# Designing a minibinder for a cytidylate kinase-like protein

The target is a cytidylate kinase-like family protein from Eubacteriales Family XIII. Incertae Sedis, possibly a single domain of it.

Target sequence: MNNYVITIGRQAGSGGSILGRNLAKHFGFHYIDKDLIKKAAEELNVPEEELARMDEKESIADRLLLQTGGYPMAYMSEDWKTSTGEDVFKTESKLIRQAAEQASCVVVGRCGSFLFTGYEKHISLFLYAEEEARARRLGGHLGMADEKTIKMIRKLDKERARYVRTYTGQEWQDPTSYDLTIDTEKLDDQQLMDVAIHYICCRFPELKK

The starting minibinder has 74 residues: MKLSFRQKIKILILKLVLNGDLDNAEEQVKKKYENYIKNGDDDDDDDGDSDDDNLKFYKKMIKVVKELQFEALV

Modelled complex:
């Protein structure tokens, strides 16, 4: 495999998800966020036949197949919903690795850094910030009160920590599991982008524009 | 086969998710709905429910976009 993989773990509201989208655009890499695509498939309930009728330069159906190993309905199928958490984890892990075999990518969330352990063209990032700063950053984007936002980010962080520990045995926030950890409290989205790009290009100088 | 207005909105949202382009998604959905209303006058259908149903669909899709924007921010 010759493709580059950037994986991003993050505390909720730290700007890591925005960074992932921006890095994918900057390098021309595929953007992979399994939680986001699962949510979209569930909310939109788009049948496979409708996807097949899409007429795009980069077919939505082809990209969904690459990222889902099937059709959006796979996340909503009764067989998938009754599968064990370990079966779902194994299936999603296989799909993420297969996507990386097809193209360079940015993988946000899940156990991304674990999935590419030992792969030389992999950079793992983890983003964090003080809880109240993350609540303000997220709350400003959503127009939500800080208290409600703090409860949301605490719940999300607990769920992420539990997921990673359950399936990898690693601690989600352990800095030794990542190539670079960044405190984002005092960085805006562009400054965060600049730091991440600089690090990536130091590791892989051939990616400099 | 020609895609309906609702199918076009869903496809737009899926494209935005896959490309990581949700920041302006509300405006893009709004523009597509406004264009449909402006150009859909030729569809002179007599079921008033169709226009009411499409407004309800549009509002639902805006809510979905906001939920996806939240998911993409956290």
């Amino acid at each position: 495999m010759n493709n580059y993989v950037i994986t991003i773990g993050r505390q909720a509201g730290s700007g890591g998800s925005i960074l992932g989208r921006n890095l994918a655009k900057h390098f021309g890499f595929h953007y992979i966020d399994k939680d986001l695509i699962k949510k979209a498939a569930e909310e939109l309930n788009v049948p496979e036949e409708e996807l097949a009728r899409m007429d795009e330069k980069e077919s939505i159906a082809d990209r969904l197949l690459l990222q889902t190993g099937g059709y959006p309905m796979a996340y909503m199928s009764e067989d998938w919903k009754t599968s064990t958490g370990e079966d779902v984890f194994k299936t999603e892990s296989k799909l993420i690795r297969q996507a990386a075999e097809q193209a360079s990518c940015v993988v946000v969330g899940r156990c991304g850094s674990f999935l590419f352990t030992g792969y030389e063209k992999h950079i793992s990032l983890f983003l964090y910030a003080e809880e109240e700063a993350r609540a303000r950053r997220l709350g400003g984007h959503l127009g939500m009160a800080d208290e409600k936002t703090i409860k949301m980010i605490r719940k999300l962080d607990k769920e992420r920590a539990r997921y990673v520990r359950t399936y990898t045995g690693q601690e989600w926030q352990d800095p030794t599991s990542y190539d670079l950890t960044i405190d984002t409290e005092k960085l805006d989205d562009q400054q965060l982008m600049d730091v991440a790009i600089h690090y990536i290009c130091c590791r892989f100088p051939e990616l400099k524009k | 086969m020609k895609l309906s207005f609702r199918q076009k909105i869903k496809i737009l949202i899926l494209k935005l998710v896959l490309n990581g382009d949700l920041d302006n998604a509300e405006e893009q959905v709004k523009k597509k709905y406004e264009n449909y209303i402006k150009n859909g006058d030729d569809d002179d259908d007599d079921d008033g429910d169709s226009d009411d149903d499409n407004l309800k669909f549009y509002k639902k899709m805006i809510k979905v976009v906001k939920e996806l924007q939240f998911e993409a921010l956290v």

The site is mostly helical. The binder's first and third helices meet a hydrophobic stretch of the target that includes Leu36, Ile37, Ala40 and Leu44, bordered by charged residues such as Arg21, Lys39, Glu43 and Arg63. The binder's C-terminus reaches the target's Leu138, Leu142 and Arg160. All structures and binding effects here are computed, and none is measured.

## 1. I13K + L22F + L68D

Swap in I13K + L22F + L68D and the binder is predicted to end up far weaker. No reliable pose emerges. Before the change, binder Ile13 rests on target Leu44, Leu22 on target Leu36, and Leu68 on target Leu36, Lys39 and Ala40. Placing two charges against this largely nonpolar surface is a plausible cause, though the mutations cannot be separated.

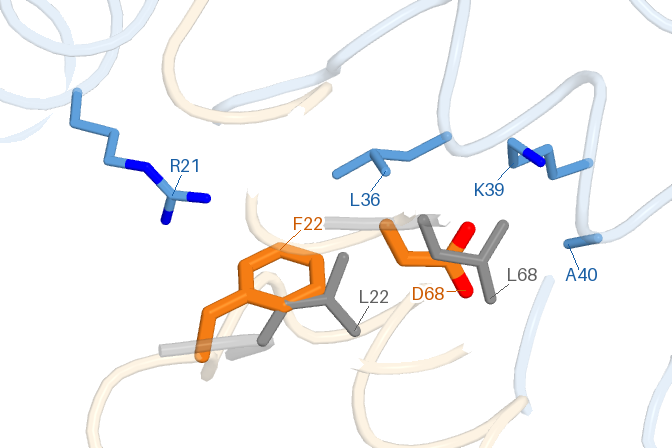
L68D and L22F near target Arg21, Leu36, Lys39 and Ala40, with old side chains gray, new ones orange and target residues blue. Throughout, dashed lines are the polar contacts of just the one model drawn; a bond that most other predictions lack is treated as absent in the text.

## 2. K10I + L22Y

The sequence containing K10I + L22Y is predicted to bind more loosely. In the first helix, Ile10 lies against target Leu44, Val46 and Met54 but cannot make the lysine's hydrogen bond to the Leu44 backbone. In the following loop, Tyr22 keeps target Leu36 and adds Arg21 and Tyr31. The extra packing may not repay the lost bond.

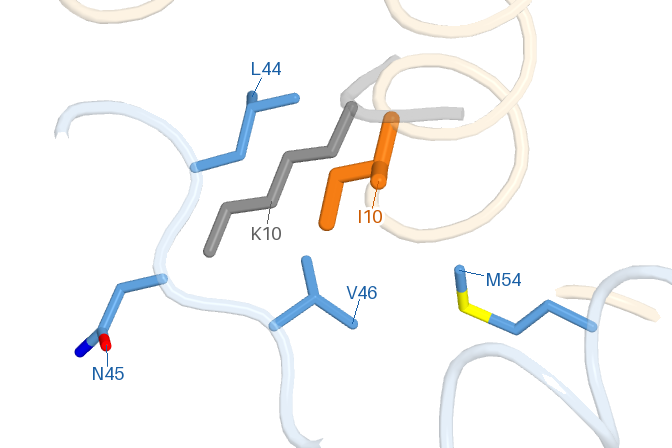
K10I beside target Leu44, Asn45, Val46 and Met54.

## 3. L14Q + K15R + V64I

L14Q + K15R + V64I in the binder: likely a poorer binder than the running best. Gln14 still meets target Leu44 and Val46, but presents a polar amide to these hydrocarbon side chains, a possible cost. Binder position 15 trades target Ile60 for Met54, while Ile64 keeps the valine's partners, Glu43 and Leu44.

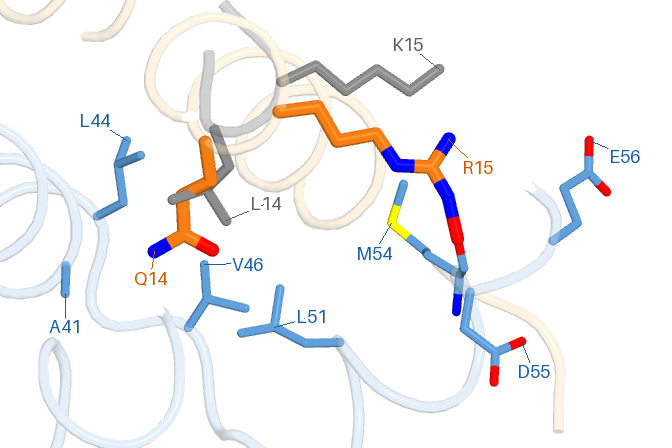
L14Q and K15R near target Leu44, Val46 and Met54.

## 4. V17L + L73I

With V17L + L73I, the binder is expected to bind about as well as the running best. Binder Leu17 holds target Leu36 and Ile37 but leaves Ala40. Near the C-terminus, Ile73 adds target Leu138 to Ile18, His141 and Leu142. These aliphatic swaps appear tolerated together, but neither is kept.

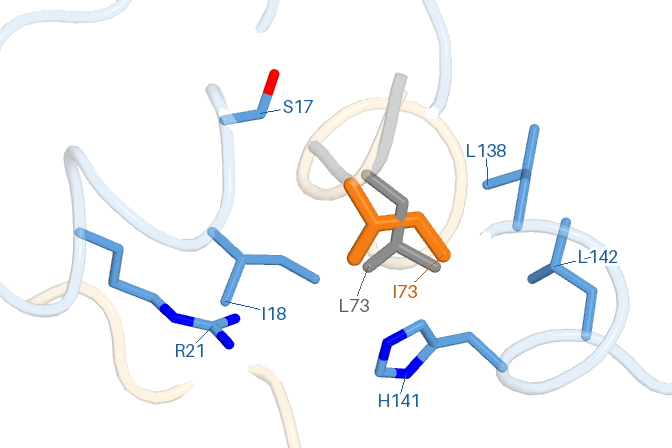
L73I among target Ile18, Leu138, His141 and Leu142.

## 5. L14F + V17K

The sequence carrying L14F + V17K is modelled as binding far more loosely. Its placement is too uncertain to assign contacts. Binder Val17 normally sits against target Leu36, Ile37 and Ala40, where a lysine's charge would be hard to accommodate. This variant cannot tell us what the phenylalanine does alone.

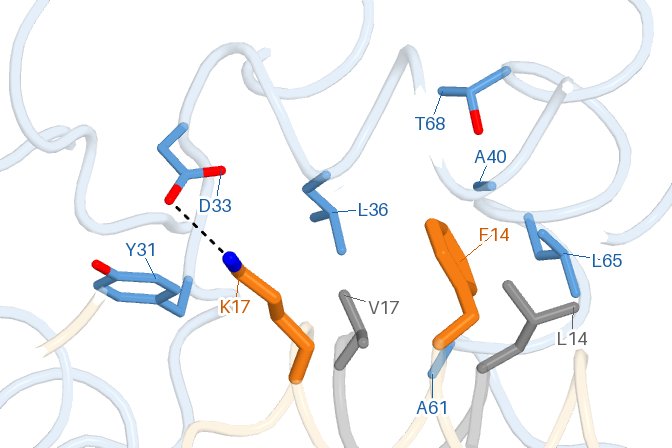
L14F and V17K, with target Tyr31, Asp33, Leu36 and Ala40 among the residues drawn.

## 6. V17I + V74P

V17I + V74P in the binder: likely much poorer than the running best. Binder Ile17 retains only target Leu36. The terminal proline forms backbone hydrogen bonds with target Gly13, Ser14 and Gly15, abandoning the valine's hold on Leu138, Leu156 and Arg160. Salt bridges from binder Asp21 and Asp23 to target Lys25 and Arg21 also vanish, suggesting a wider shift in the fit.

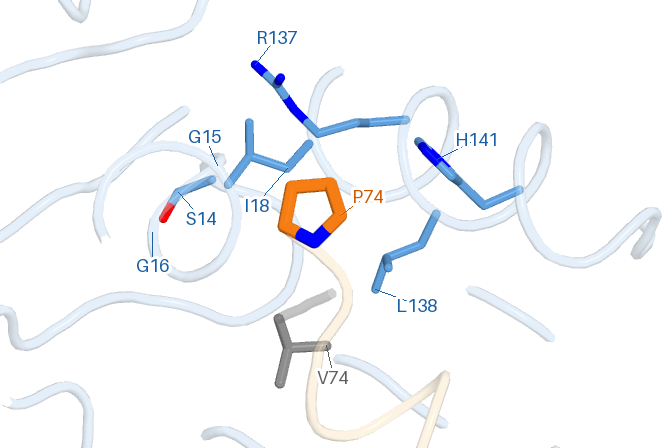
V74P near target Ser14, Gly15, Arg137 and His141, with the old binder laid onto the new pose.

## 7. L18I + F70I

Swap in L18I + F70I and the predicted result is a stronger binder. At the end of the first helix, binder Ile18 keeps target Ile37, Ile60 and Arg63, including the backbone hydrogen bond to Arg63, and gains Leu64. The smaller Ile70 stays on target Leu142 but releases Met152. A closer fit at position 18 may explain the gain, though neither mutation is tested alone. Both enter the running best.

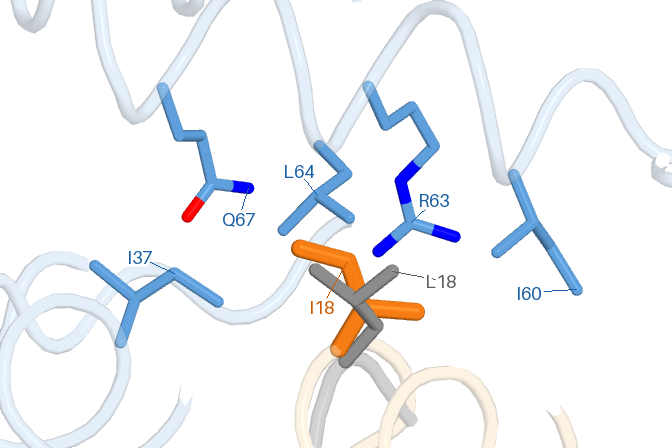
L18I among target Ile37, Ile60, Arg63, Leu64 and Gln67.

## 8. I18E + D23W + V74I

The sequence containing I18E + D23W + V74I is computed to bind far more loosely. Binder Glu18 forms a salt bridge with target Arg63 but loses Ile37 and Leu64. Trp23 finds no stable partner, forfeiting the aspartate's salt bridge to target Arg21. Ile74 preserves the valine's contacts, so the other two mutations are the likelier culprits.

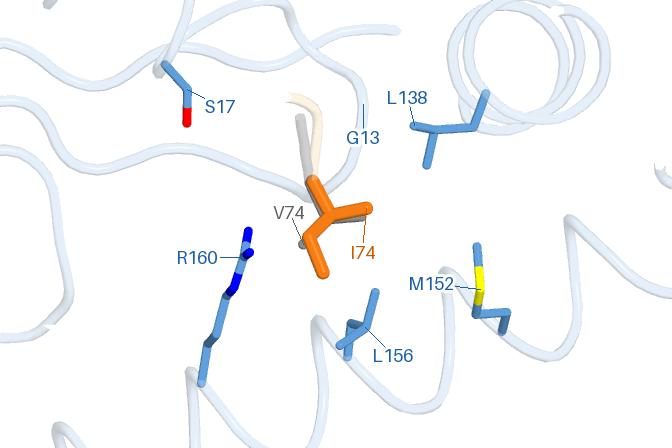
V74I near target Leu138, Met152, Leu156 and Arg160.

## 9. V64I + L68F + E71D

V64I + L68F + E71D in the third helix: likely a far poorer binder than the running best. Binder Ile64 stays on target Glu43, Phe68 extends its reach to Glu43 and Leu44, and Asp71 trades target Asp35 and Leu36 for a salt bridge with Lys39. Meanwhile, binder Lys15 and Ile18 lose target Ile60, and Ile18 loses its bond to Arg63. The bulky ring may unseat the first helix.

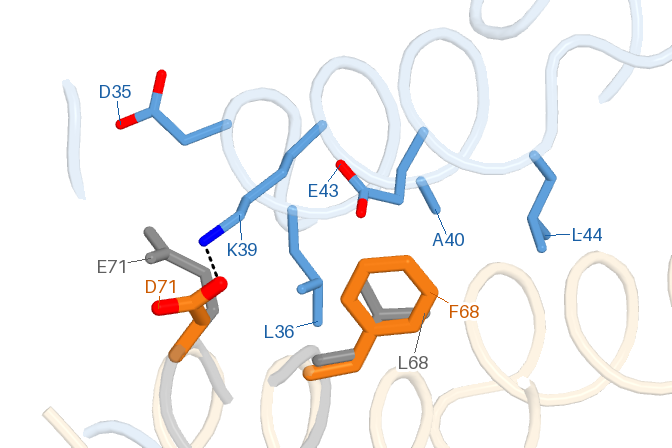
L68F and E71D along target Asp35, Leu36, Lys39, Glu43 and Leu44.

## 10. M1S + L73A + V74L

Introduce M1S + L73A + V74L and predicted binding stays about level. Binder position 1 only grazes target Arg53 either way. Ala73 gives up target His141 and Leu142, while Leu74 adds Met152 and a backbone hydrogen bond to Gly13. These changes may offset each other, and the running best stands.

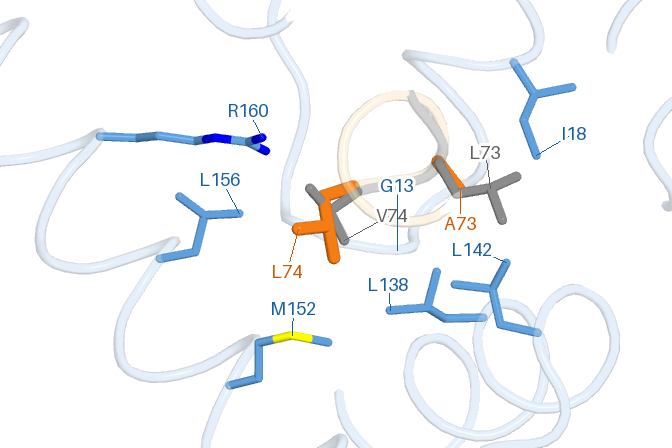
V74L and L73A near target Gly13, Ile18, Leu138, Met152 and Leu156.

## 11. L14F + E71Q

The sequence with L14F + E71Q is expected to bind with roughly unchanged tightness. Binder Phe14 adds target Ala40 and Ala41 to Leu44 and Val46, and Gln71 removes a negative charge beside target Asp35. However, binder Ile18 loses target Ile60 and its bond to Arg63, perhaps cancelling any benefit. Neither mutation is kept here.

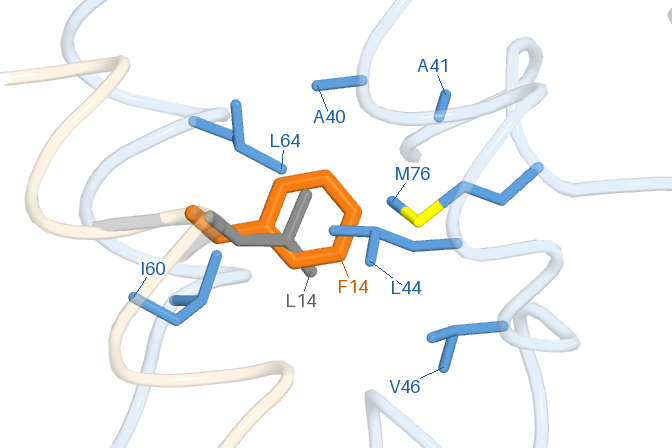
L14F near target Ala40, Ala41, Leu44 and Val46.

## 12. L22A + M61L

L22A + M61L in the binder: likely poorer than the running best. Ala22 no longer holds target Leu36, and Leu61 only brushes target Leu44, where methionine packed. Both side chains seem too short for their partners. Binder Gly20 also loses its backbone hydrogen bond to target Lys25.

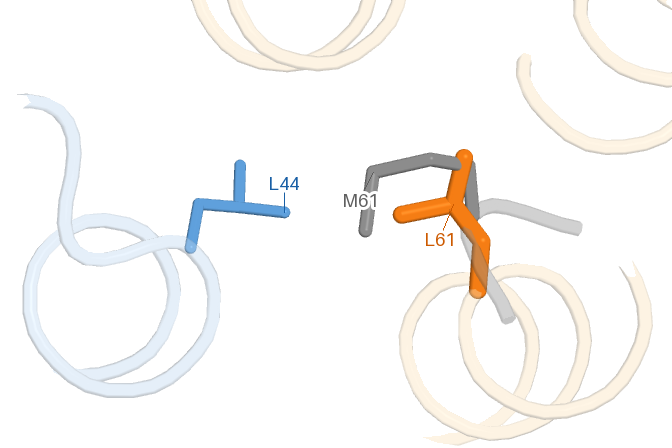
M61L beside target Leu44.

## 13. L3I + L68A + I70L

Swap in L3I + L68A + I70L and the binder is predicted to end up much weaker. Binder Ile3 picks up target Met54, and Leu70 keeps target Leu142. Ala68 loses target Lys39 and Ala40 and scarcely reaches Leu36, which binder Leu22 also releases. Stripping the packing around Leu36 is a plausible cause.

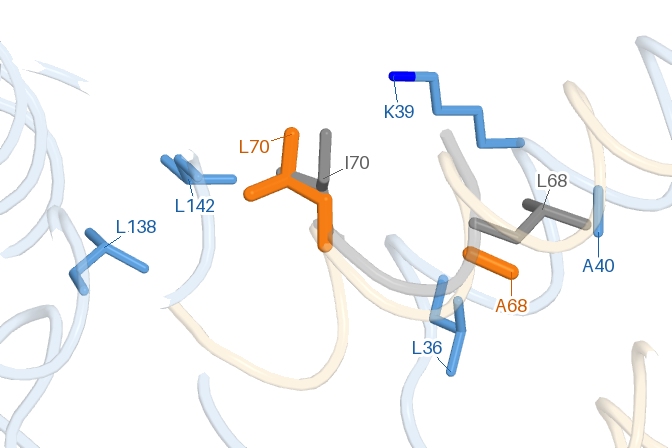
L68A and I70L with target Leu36, Lys39, Ala40, Leu138 and Leu142.

## 14. V17I + I70L

The sequence containing V17I + I70L is modelled as binding far more loosely. Binder Leu70 regains target Met152, but Ile17 again loses target Ile37 and Ala40. Binder Leu14 slips off target Val46, and Ile18 loses its bond to Arg63. Since leucine is tolerated at position 17, isoleucine's shape may be the trouble, although I70L also appears only in much weaker predictions.

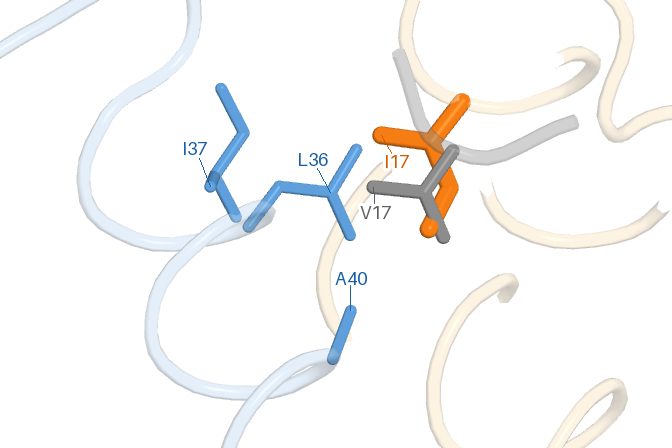
V17I beside target Leu36, Ile37 and Ala40.

## 15. L14F + I62L + E67K

L14F + I62L + E67K in the binder: likely a better binder than the running best. Phe14 now reaches target Ile37, Ala40, Ala41 and Leu64 as well as Leu44 and Val46, while binder Ile18 keeps its contacts. Lys67 replaces a like-charge pairing with target Glu43 by a salt bridge. Binder position 62 has no lasting target contact either way. Given the level result in variant 11, Phe14 may depend on its companions. All three mutations are carried forward.

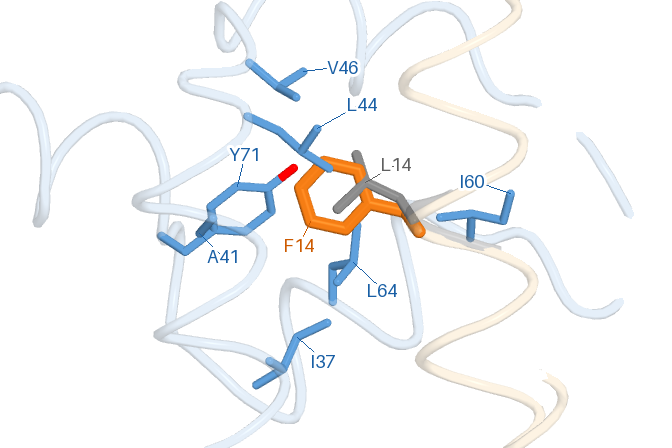
L14F among target Ile37, Ala41, Leu44, Val46, Ile60 and Leu64.

## The overall best design

The best design carries L14F + L18I + I62L + E67K + F70I. It is predicted to bind better than the start, with a confidently modelled interface.

Final sequence: MKLSFRQKIKILIFKLVINGDLDNAEEQVKKKYENYIKNGDDDDDDDGDSDDDNLKFYKKMLKVVKKLQIEALV

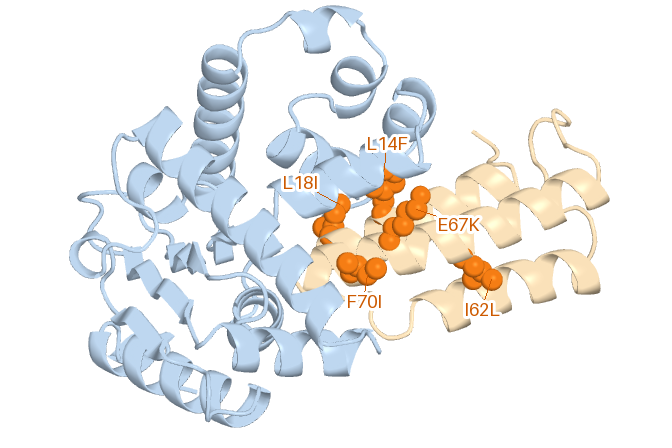
The whole final complex, with the target pale blue, the binder pale orange and side chains that differ from the start as orange spheres.

## What this target wants

The predictions favor a hydrophobic core fitted to target Leu36, Ile37, Ala40, Leu44 and Leu64. On the binder, that means phenylalanine or leucine at 14, valine or leucine at 17, isoleucine at 18, leucine at 22 and 68, and methionine at 61. Near the C-terminus, they favor isoleucine at 70 and accept some aliphatic variation at 73 and 74.

Around this core, the favored design pairs binder Lys67 with target Glu43, Asp21 with target Lys25, and Asp23 with target Arg21. It also keeps hydrogen bonds from binder Lys10 to the target's Leu44 backbone, and from the backbones of binder Ile18 and Val74 to target Arg63 and Arg160.

The predictions argue against polar or charged side chains in the core, isoleucine at 17, proline at 74, and either enlarging or shrinking the leucines at 22 and 68. Because every variant combines mutations, these preferences remain inferences. Added contacts often fail to improve predicted binding when existing ones are lost, especially those of binder position 18.